Our target is a minor curlin subunit from Roseobacteraceae: MTFANTIKFTALSLILAAGVAAPASAGGSNVTVEQYGRSNEVGVGQRGGHNRLTAFQSGRSNTAISIQDGHRNRAVIGQIGRGNFADSLQRGKNNITGVSQIGTGNEAITTQQGRSNAIGVIQAGDGNTADVVQKGRGNVIVVVQD

We start from this 64-residue minibinder: MVIKLKIKGPATPEVKKLFDIIKFILKEIKKRSKGKEHPLDISEEIKEEGDELTLTIKIKEKNN

The site is a face formed by the target's strands, running from Glu34 and Phe56 across to Val140 and Val144. The binder lays its helix over this face, with its own strands alongside. All the structures and binding outcomes here are computer predictions rather than measurements.

We begin with histidine in place of Phe24, a helix residue that rests against the target's Arg74 and Val76. This variant is predicted to bind far worse than the starting design, which remains the running best. It has no reliable modelled placement on the target, so we can only infer that the smaller, more polar ring is a poor cover for this patch.

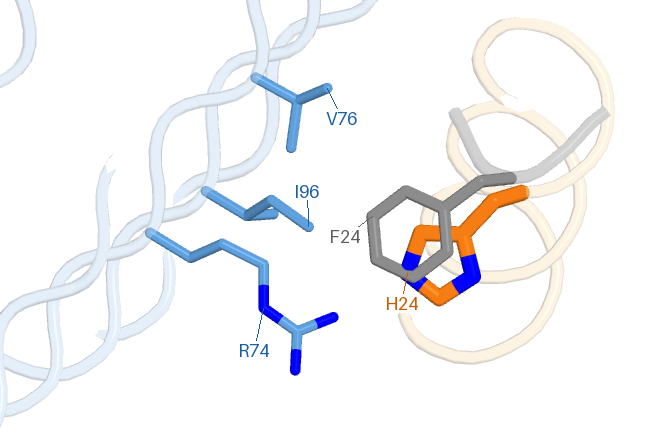
Histidine in place of Phe24, with the old side chain gray, the new one orange, and the target's Arg74, Val76 and Ile96 blue. Dashes in these pictures mark polar contacts in a single prediction; only those that persist from model to model count as bonds in the text.

Next is serine in place of Asp20, a helix residue with no steady hold on the target. Predicted engagement is comparable to the running best, so Asp20 stays. The serine finds no partner either.

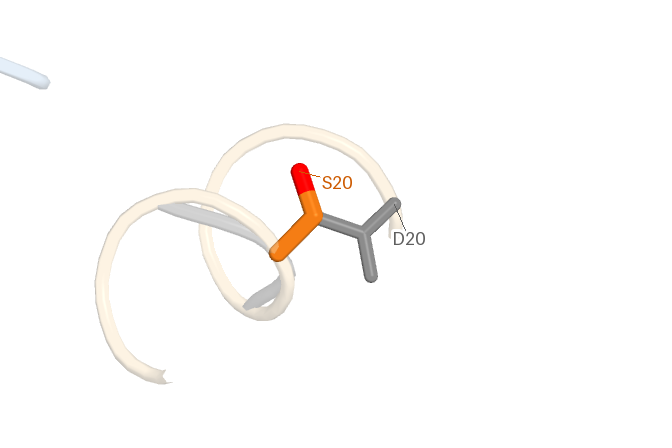
Serine in place of Asp20, with no target residue near enough to show.

Now take tryptophan in place of Ile25, which sits mid-helix over the target's Gly98 and Val99. This variant is modelled as a worse binder than the running best. The ring spreads from the target's Val76 to Ile122 and hydrogen-bonds to its Ser100, but the binder's Leu26 and Ile29 lose contacts. The likely problem is shape: the ring reaches farther at the expense of its neighbours' fit.

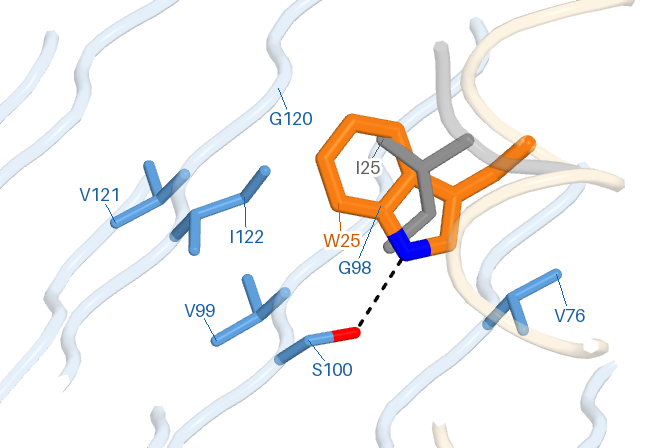
Tryptophan in place of Ile25, with the target's Val76, Gly98, Ser100, Gly120 and Ile122.

On the binder's first strand, we try isoleucine in place of Leu5, which touches the target's Val144 and Asp146. The predicted effect on binding is neutral, and Leu5 stays. Isoleucine keeps the same partners, and the binder's Ile57 also reaches Val144. Either branched hydrocarbon seems to serve.

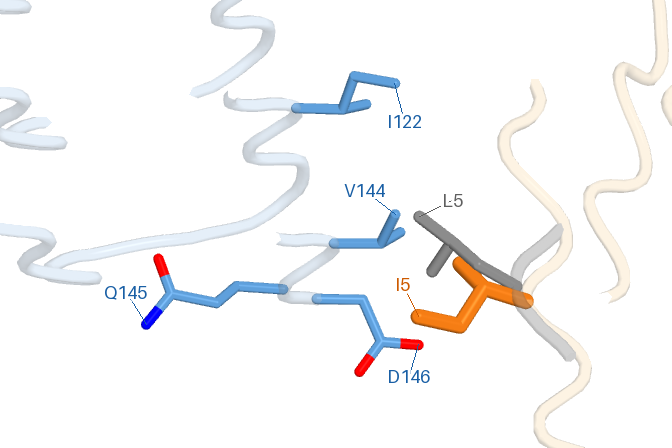
Isoleucine in place of Leu5, beside the target's Val144 and Asp146.

Back on the helix, consider alanine in place of Ile29, which covers the target's Ala118, Ile119, Gly120 and Val140. Computed affinity declines relative to the running best. Alanine only grazes the target's Val140 and Val142, and contacts shift elsewhere along the binder. A methyl group is probably too short to fill the space above the target's small alanine and glycine.

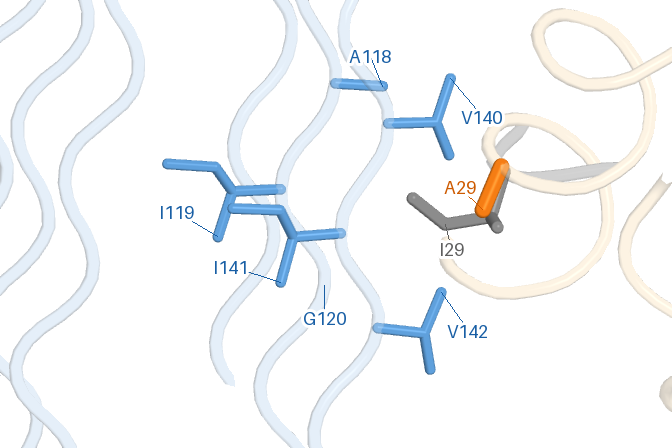
Alanine in place of Ile29, with the target's Ala118, Gly120, Val140 and Val142.

Then comes valine in place of Ile21, a helix residue bridging the target's Phe56 and Val76. This is predicted to render the binder less potent at binding. Valine holds Val76 but loses Phe56, suggesting that isoleucine's extra carbon is needed to span the gap.

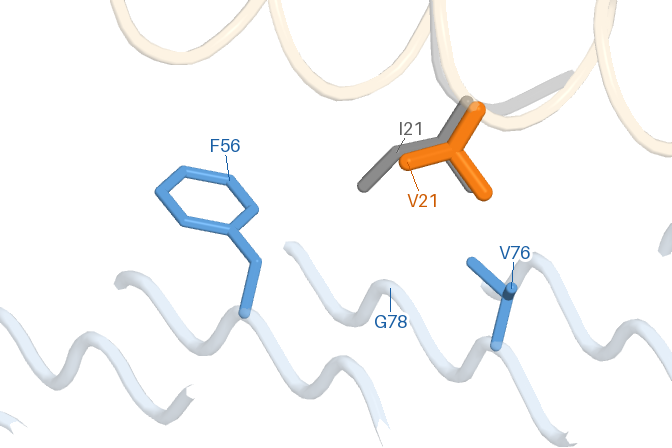
Valine in place of Ile21, with the target's Phe56 and Val76.

What about glutamate in place of Gly9, a first-strand residue with no regular target contact? Given this mutation, the binder is predicted to bind better, and the variant becomes the running best. Glutamate leans on the target's Ile102, while the binder's Arg32 loses its hydrogen bond to the backbone of the target's Asn117. No salt bridge appears, so the gain may come from the hydrocarbon stem meeting Ile102, or from a strand made less flexible.

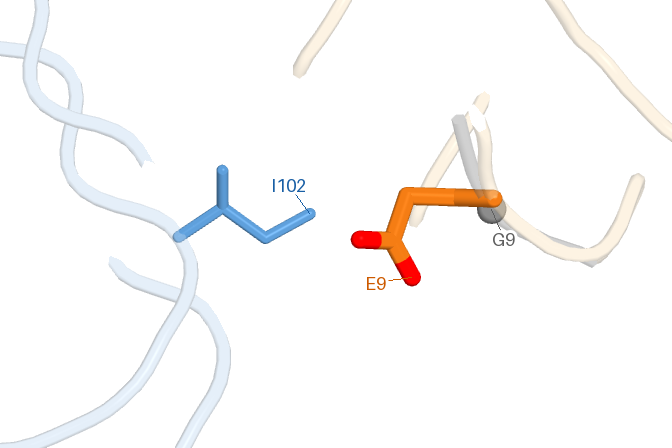
Glutamate in place of Gly9, beside the target's Ile102.

With Glu9 carried forward, we try phenylalanine in place of Leu40, a loop residue that just brushes the target's Val140 and Val142. Predicted engagement is reduced relative to the running best. The ring sits more fully against both valines, so the contacts don't explain the loss.

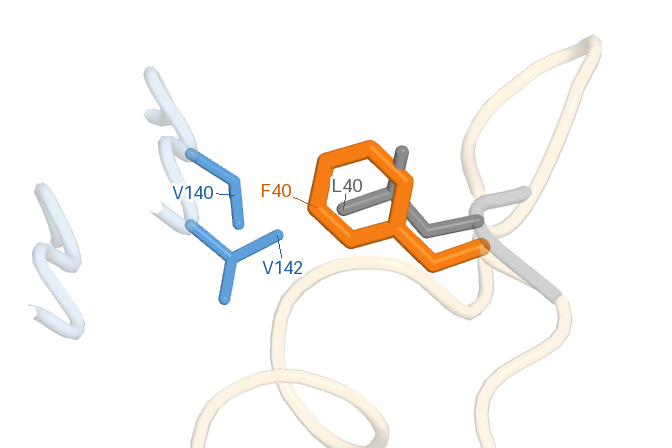
Phenylalanine in place of Leu40, with the target's Val140 and Val142.

Next we have histidine in place of Leu18, a helix residue nestled against the target's Gly78, Ile80 and Ile102. This variant is modelled as a worse binder than the running best. Histidine keeps those partners, adds the target's Phe56 and Gln79, and hydrogen-bonds to its Ser100. Presumably that bond does not repay the cost of burying a polar group beside the isoleucines.

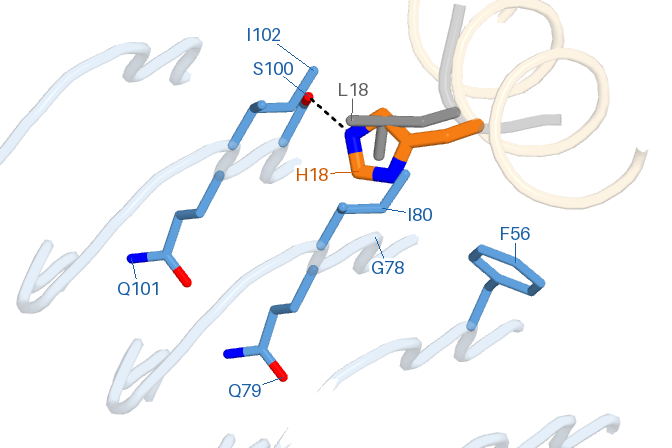
Histidine in place of Leu18, among the target's Phe56, Gly78, Ile80, Ser100 and Ile102.

We return to an earlier position with tyrosine in place of Phe24, which in the running best touches the target's Arg74, Val76 and Ile96. The computed effect is neutral, so Phe24 stays. Tyrosine keeps Arg74 and Val76, gains a hydrogen bond to the arginine, and loses Ile96. Set beside histidine, this suggests that the six-membered carbon ring is what matters.

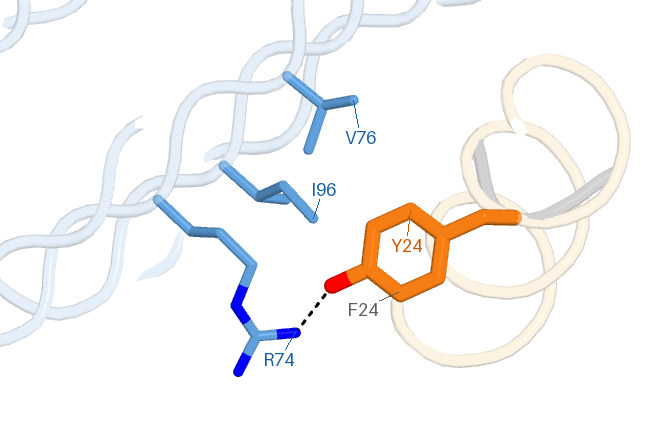
Tyrosine in place of Phe24, with the target's Arg74, Val76 and Ile96.

Now consider methionine in place of Ile25, over the target's Gly98 and Val99. Predicted affinity falls far below the running best. Methionine reaches the target's Gly98, Gly120 and Ile122 but leaves Val99, and the binder's Ile29 slips off the target's Ala118, Ile119 and Gly120. As with tryptophan, being hydrophobic is apparently not enough; isoleucine's compact, branched shape seems to keep the helix seated.

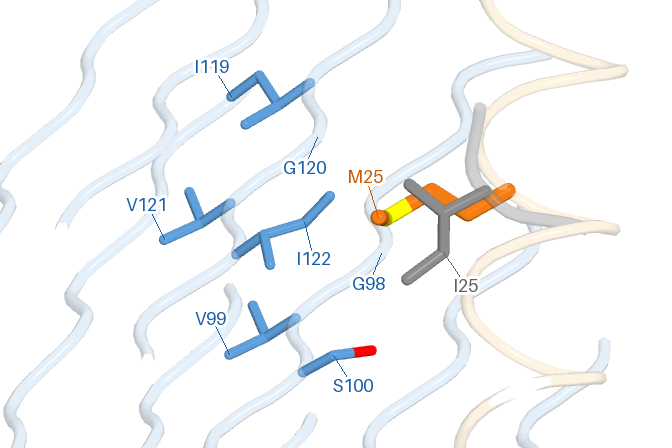
Methionine in place of Ile25, with the target's Gly98, Val99, Gly120 and Ile122.

Earlier in the helix, we try arginine in place of Lys17, which forms a salt bridge with the target's Glu34 and lies against its Phe56. The binder is expected to be neither more nor less potent, and Lys17 stays. Arginine preserves both interactions, as a long, positively charged side chain plausibly would.

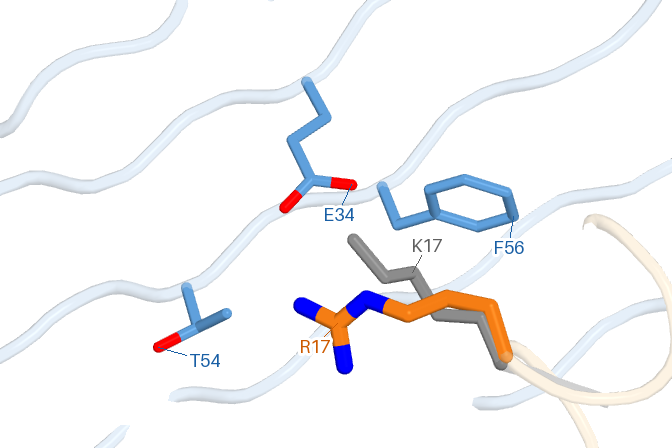
Arginine in place of Lys17, with the target's Glu34 and Phe56.

Then there is glutamate in place of Lys62, in the binder's tail, without a stable target contact. This variant is predicted to bind no differently, so it is not kept. Glutamate also stays clear of the target, probably leaving the charge reversal unfelt.

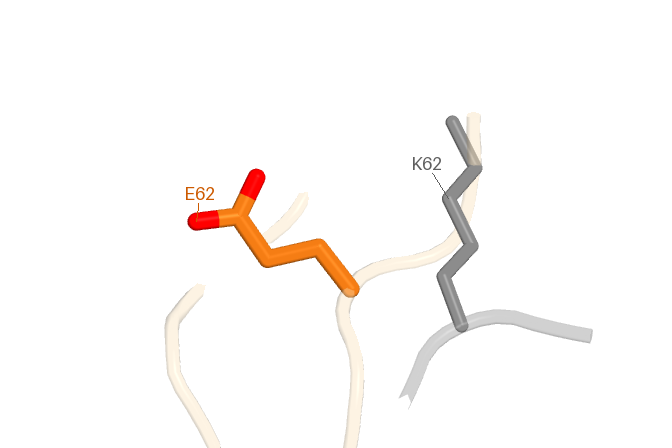
Glutamate in place of Lys62, with no target residue in range.

Our next variant has threonine in place of Ile22, a helix residue touching the target's Ser100 and Ile122. Predicted engagement improves, making this the running best. Threonine keeps both contacts and hydrogen-bonds to Ser100, while the binder's Ile42 picks up the target's Val142. Threonine seems to suit this mixed spot, offering a hydroxyl to the serine and a methyl to the hydrophobic surface.

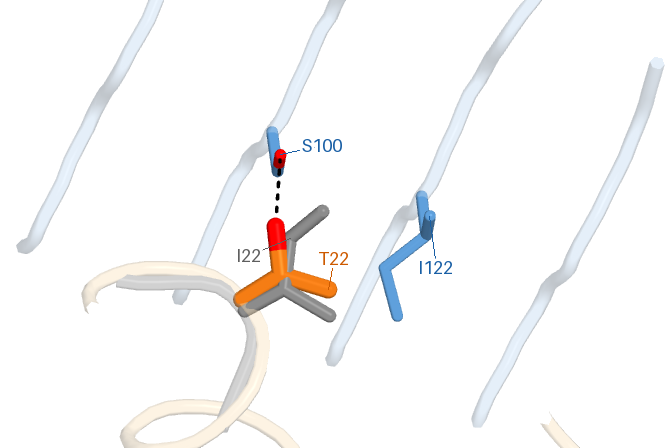
Threonine in place of Ile22, with the target's Ser100 and Ile122.

Carrying Glu9 and Thr22, we try asparagine in place of Leu18, against the target's Gly78, Ile80 and Ile102. It is modelled as a far worse binder than the running best. Asparagine hydrogen-bonds to the target's Ser100 but loses Ile102, and the binder's Thr22 no longer fits closely against that serine. Like histidine, it appears to be a poor trade for leucine's hydrophobic bulk.

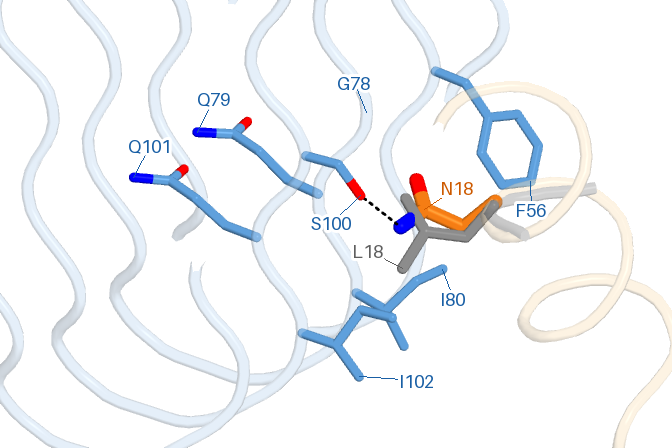
Asparagine in place of Leu18, with the target's Gly78, Ile80, Ser100 and Ile102.

On the binder's second strand comes valine in place of Ile46, which has no steady target partner. The predicted effect is neutral, and Ile46 stays. Valine has no partner either, though the binder's Ile59 takes over from its Ile42 at the target's Val142.

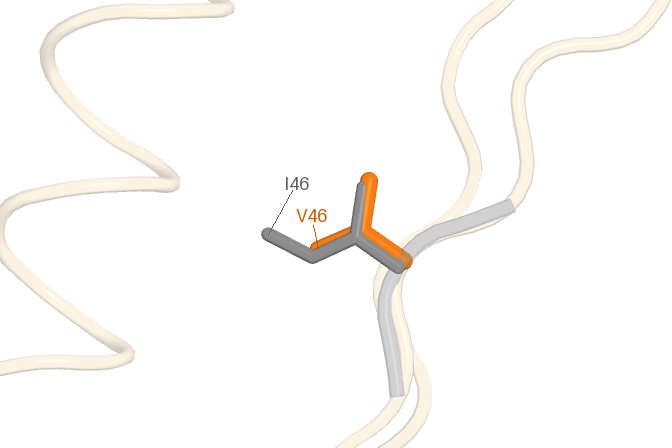
Valine in place of Ile46, with no target residue close enough to draw.

Next is glutamate in place of Lys6, a first-strand residue that does not consistently meet the target. Computed affinity is on par with the running best, so Lys6 stays. Glutamate remains out of contact too, which probably accounts for the indifference.

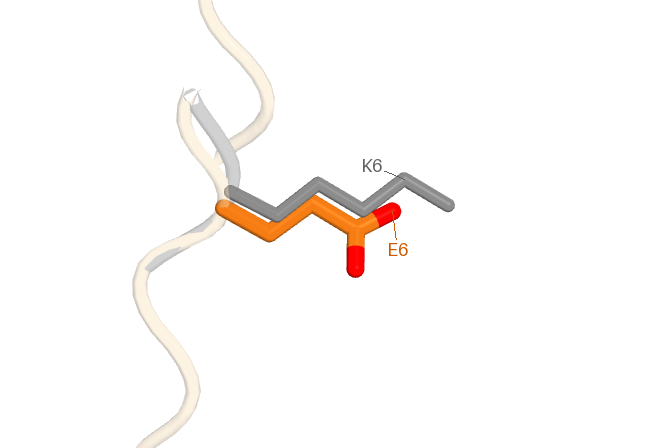
Glutamate in place of Lys6, with no target residue nearby.

On the binder's third strand, we put asparagine in place of Thr56, which also lacks a regular target contact. Predicted potency is essentially unchanged, and the mutation is not kept. Asparagine makes no lasting contact, and the target's Val142 again passes from the binder's Ile42 to its Ile59, apparently at little cost.

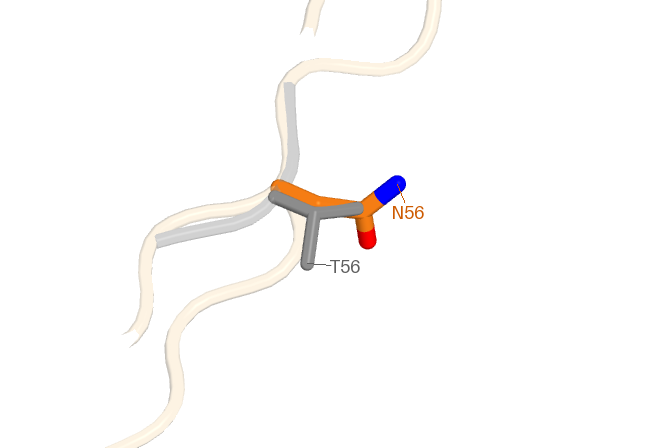
Asparagine in place of Thr56, with no target residue within view.

Now take asparagine in place of Ile25, above the target's Gly98 and Val99. With this mutation, the binder is expected to bind far worse than the running best. Asparagine touches the target's Val76 and Gly98 without forming a hydrogen bond, and the binder's Phe24, Glu28 and Ile29 each lose contact with part of the site. Together with tryptophan and methionine, it suggests that this spot needs both isoleucine's shape and its nonpolar character.

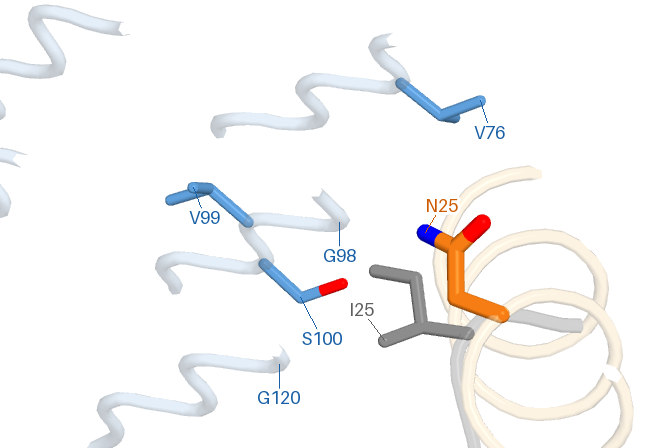
Asparagine in place of Ile25, with the target's Val76, Gly98 and Val99.

The best design overall carries glutamate in place of Gly9 and threonine in place of Ile22. It is predicted to bind better than the start, with a confidently modelled interface: MVIKLKIKEPATPEVKKLFDITKFILKEIKKRSKGKEHPLDISEEIKEEGDELTLTIKIKEKNN

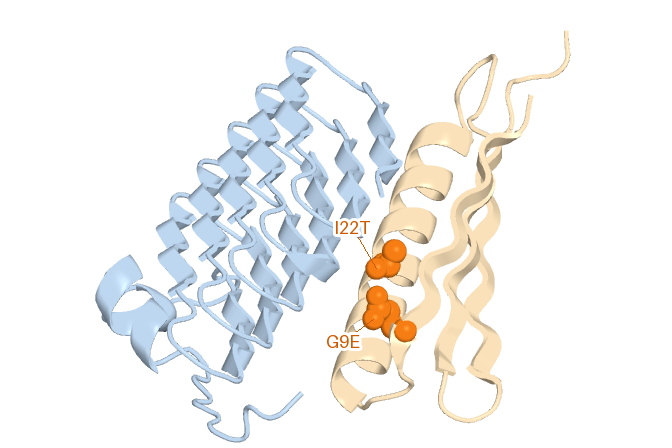
The final complex, with the target pale blue, the binder pale orange, and the side chains that differ from the start as orange spheres.

So what does this target want? The predictions favor a helix whose hydrophobic side chains closely match the glycine-rich face. On the binder, that means Leu18 over the target's Gly78, Ile21 spanning its Phe56 and Val76, Ile25 over its Gly98, and Ile29 over its Ala118 and Gly120. Position 25 looks especially demanding. Binder position 24 takes phenylalanine or tyrosine against the target's Arg74 and Val76.

The predictions also favor the binder's Thr22 paired with the target's Ser100, and its Glu9 beside the target's Ile102. Binder position 17 accepts lysine or arginine opposite the target's Glu34, and position 5 accepts leucine or isoleucine. The mutations tried away from the interface make little difference.

The predictions argue against polar replacements at binder positions 18 and 25, histidine at 24, shorter side chains at 21 and 29, methionine or tryptophan at 25, and phenylalanine at 40. An extra contact alone is no guide: a hydrogen bond to the target's Ser100 accompanies a predicted gain only at position 22, where the existing packing is preserved and the side chain is small.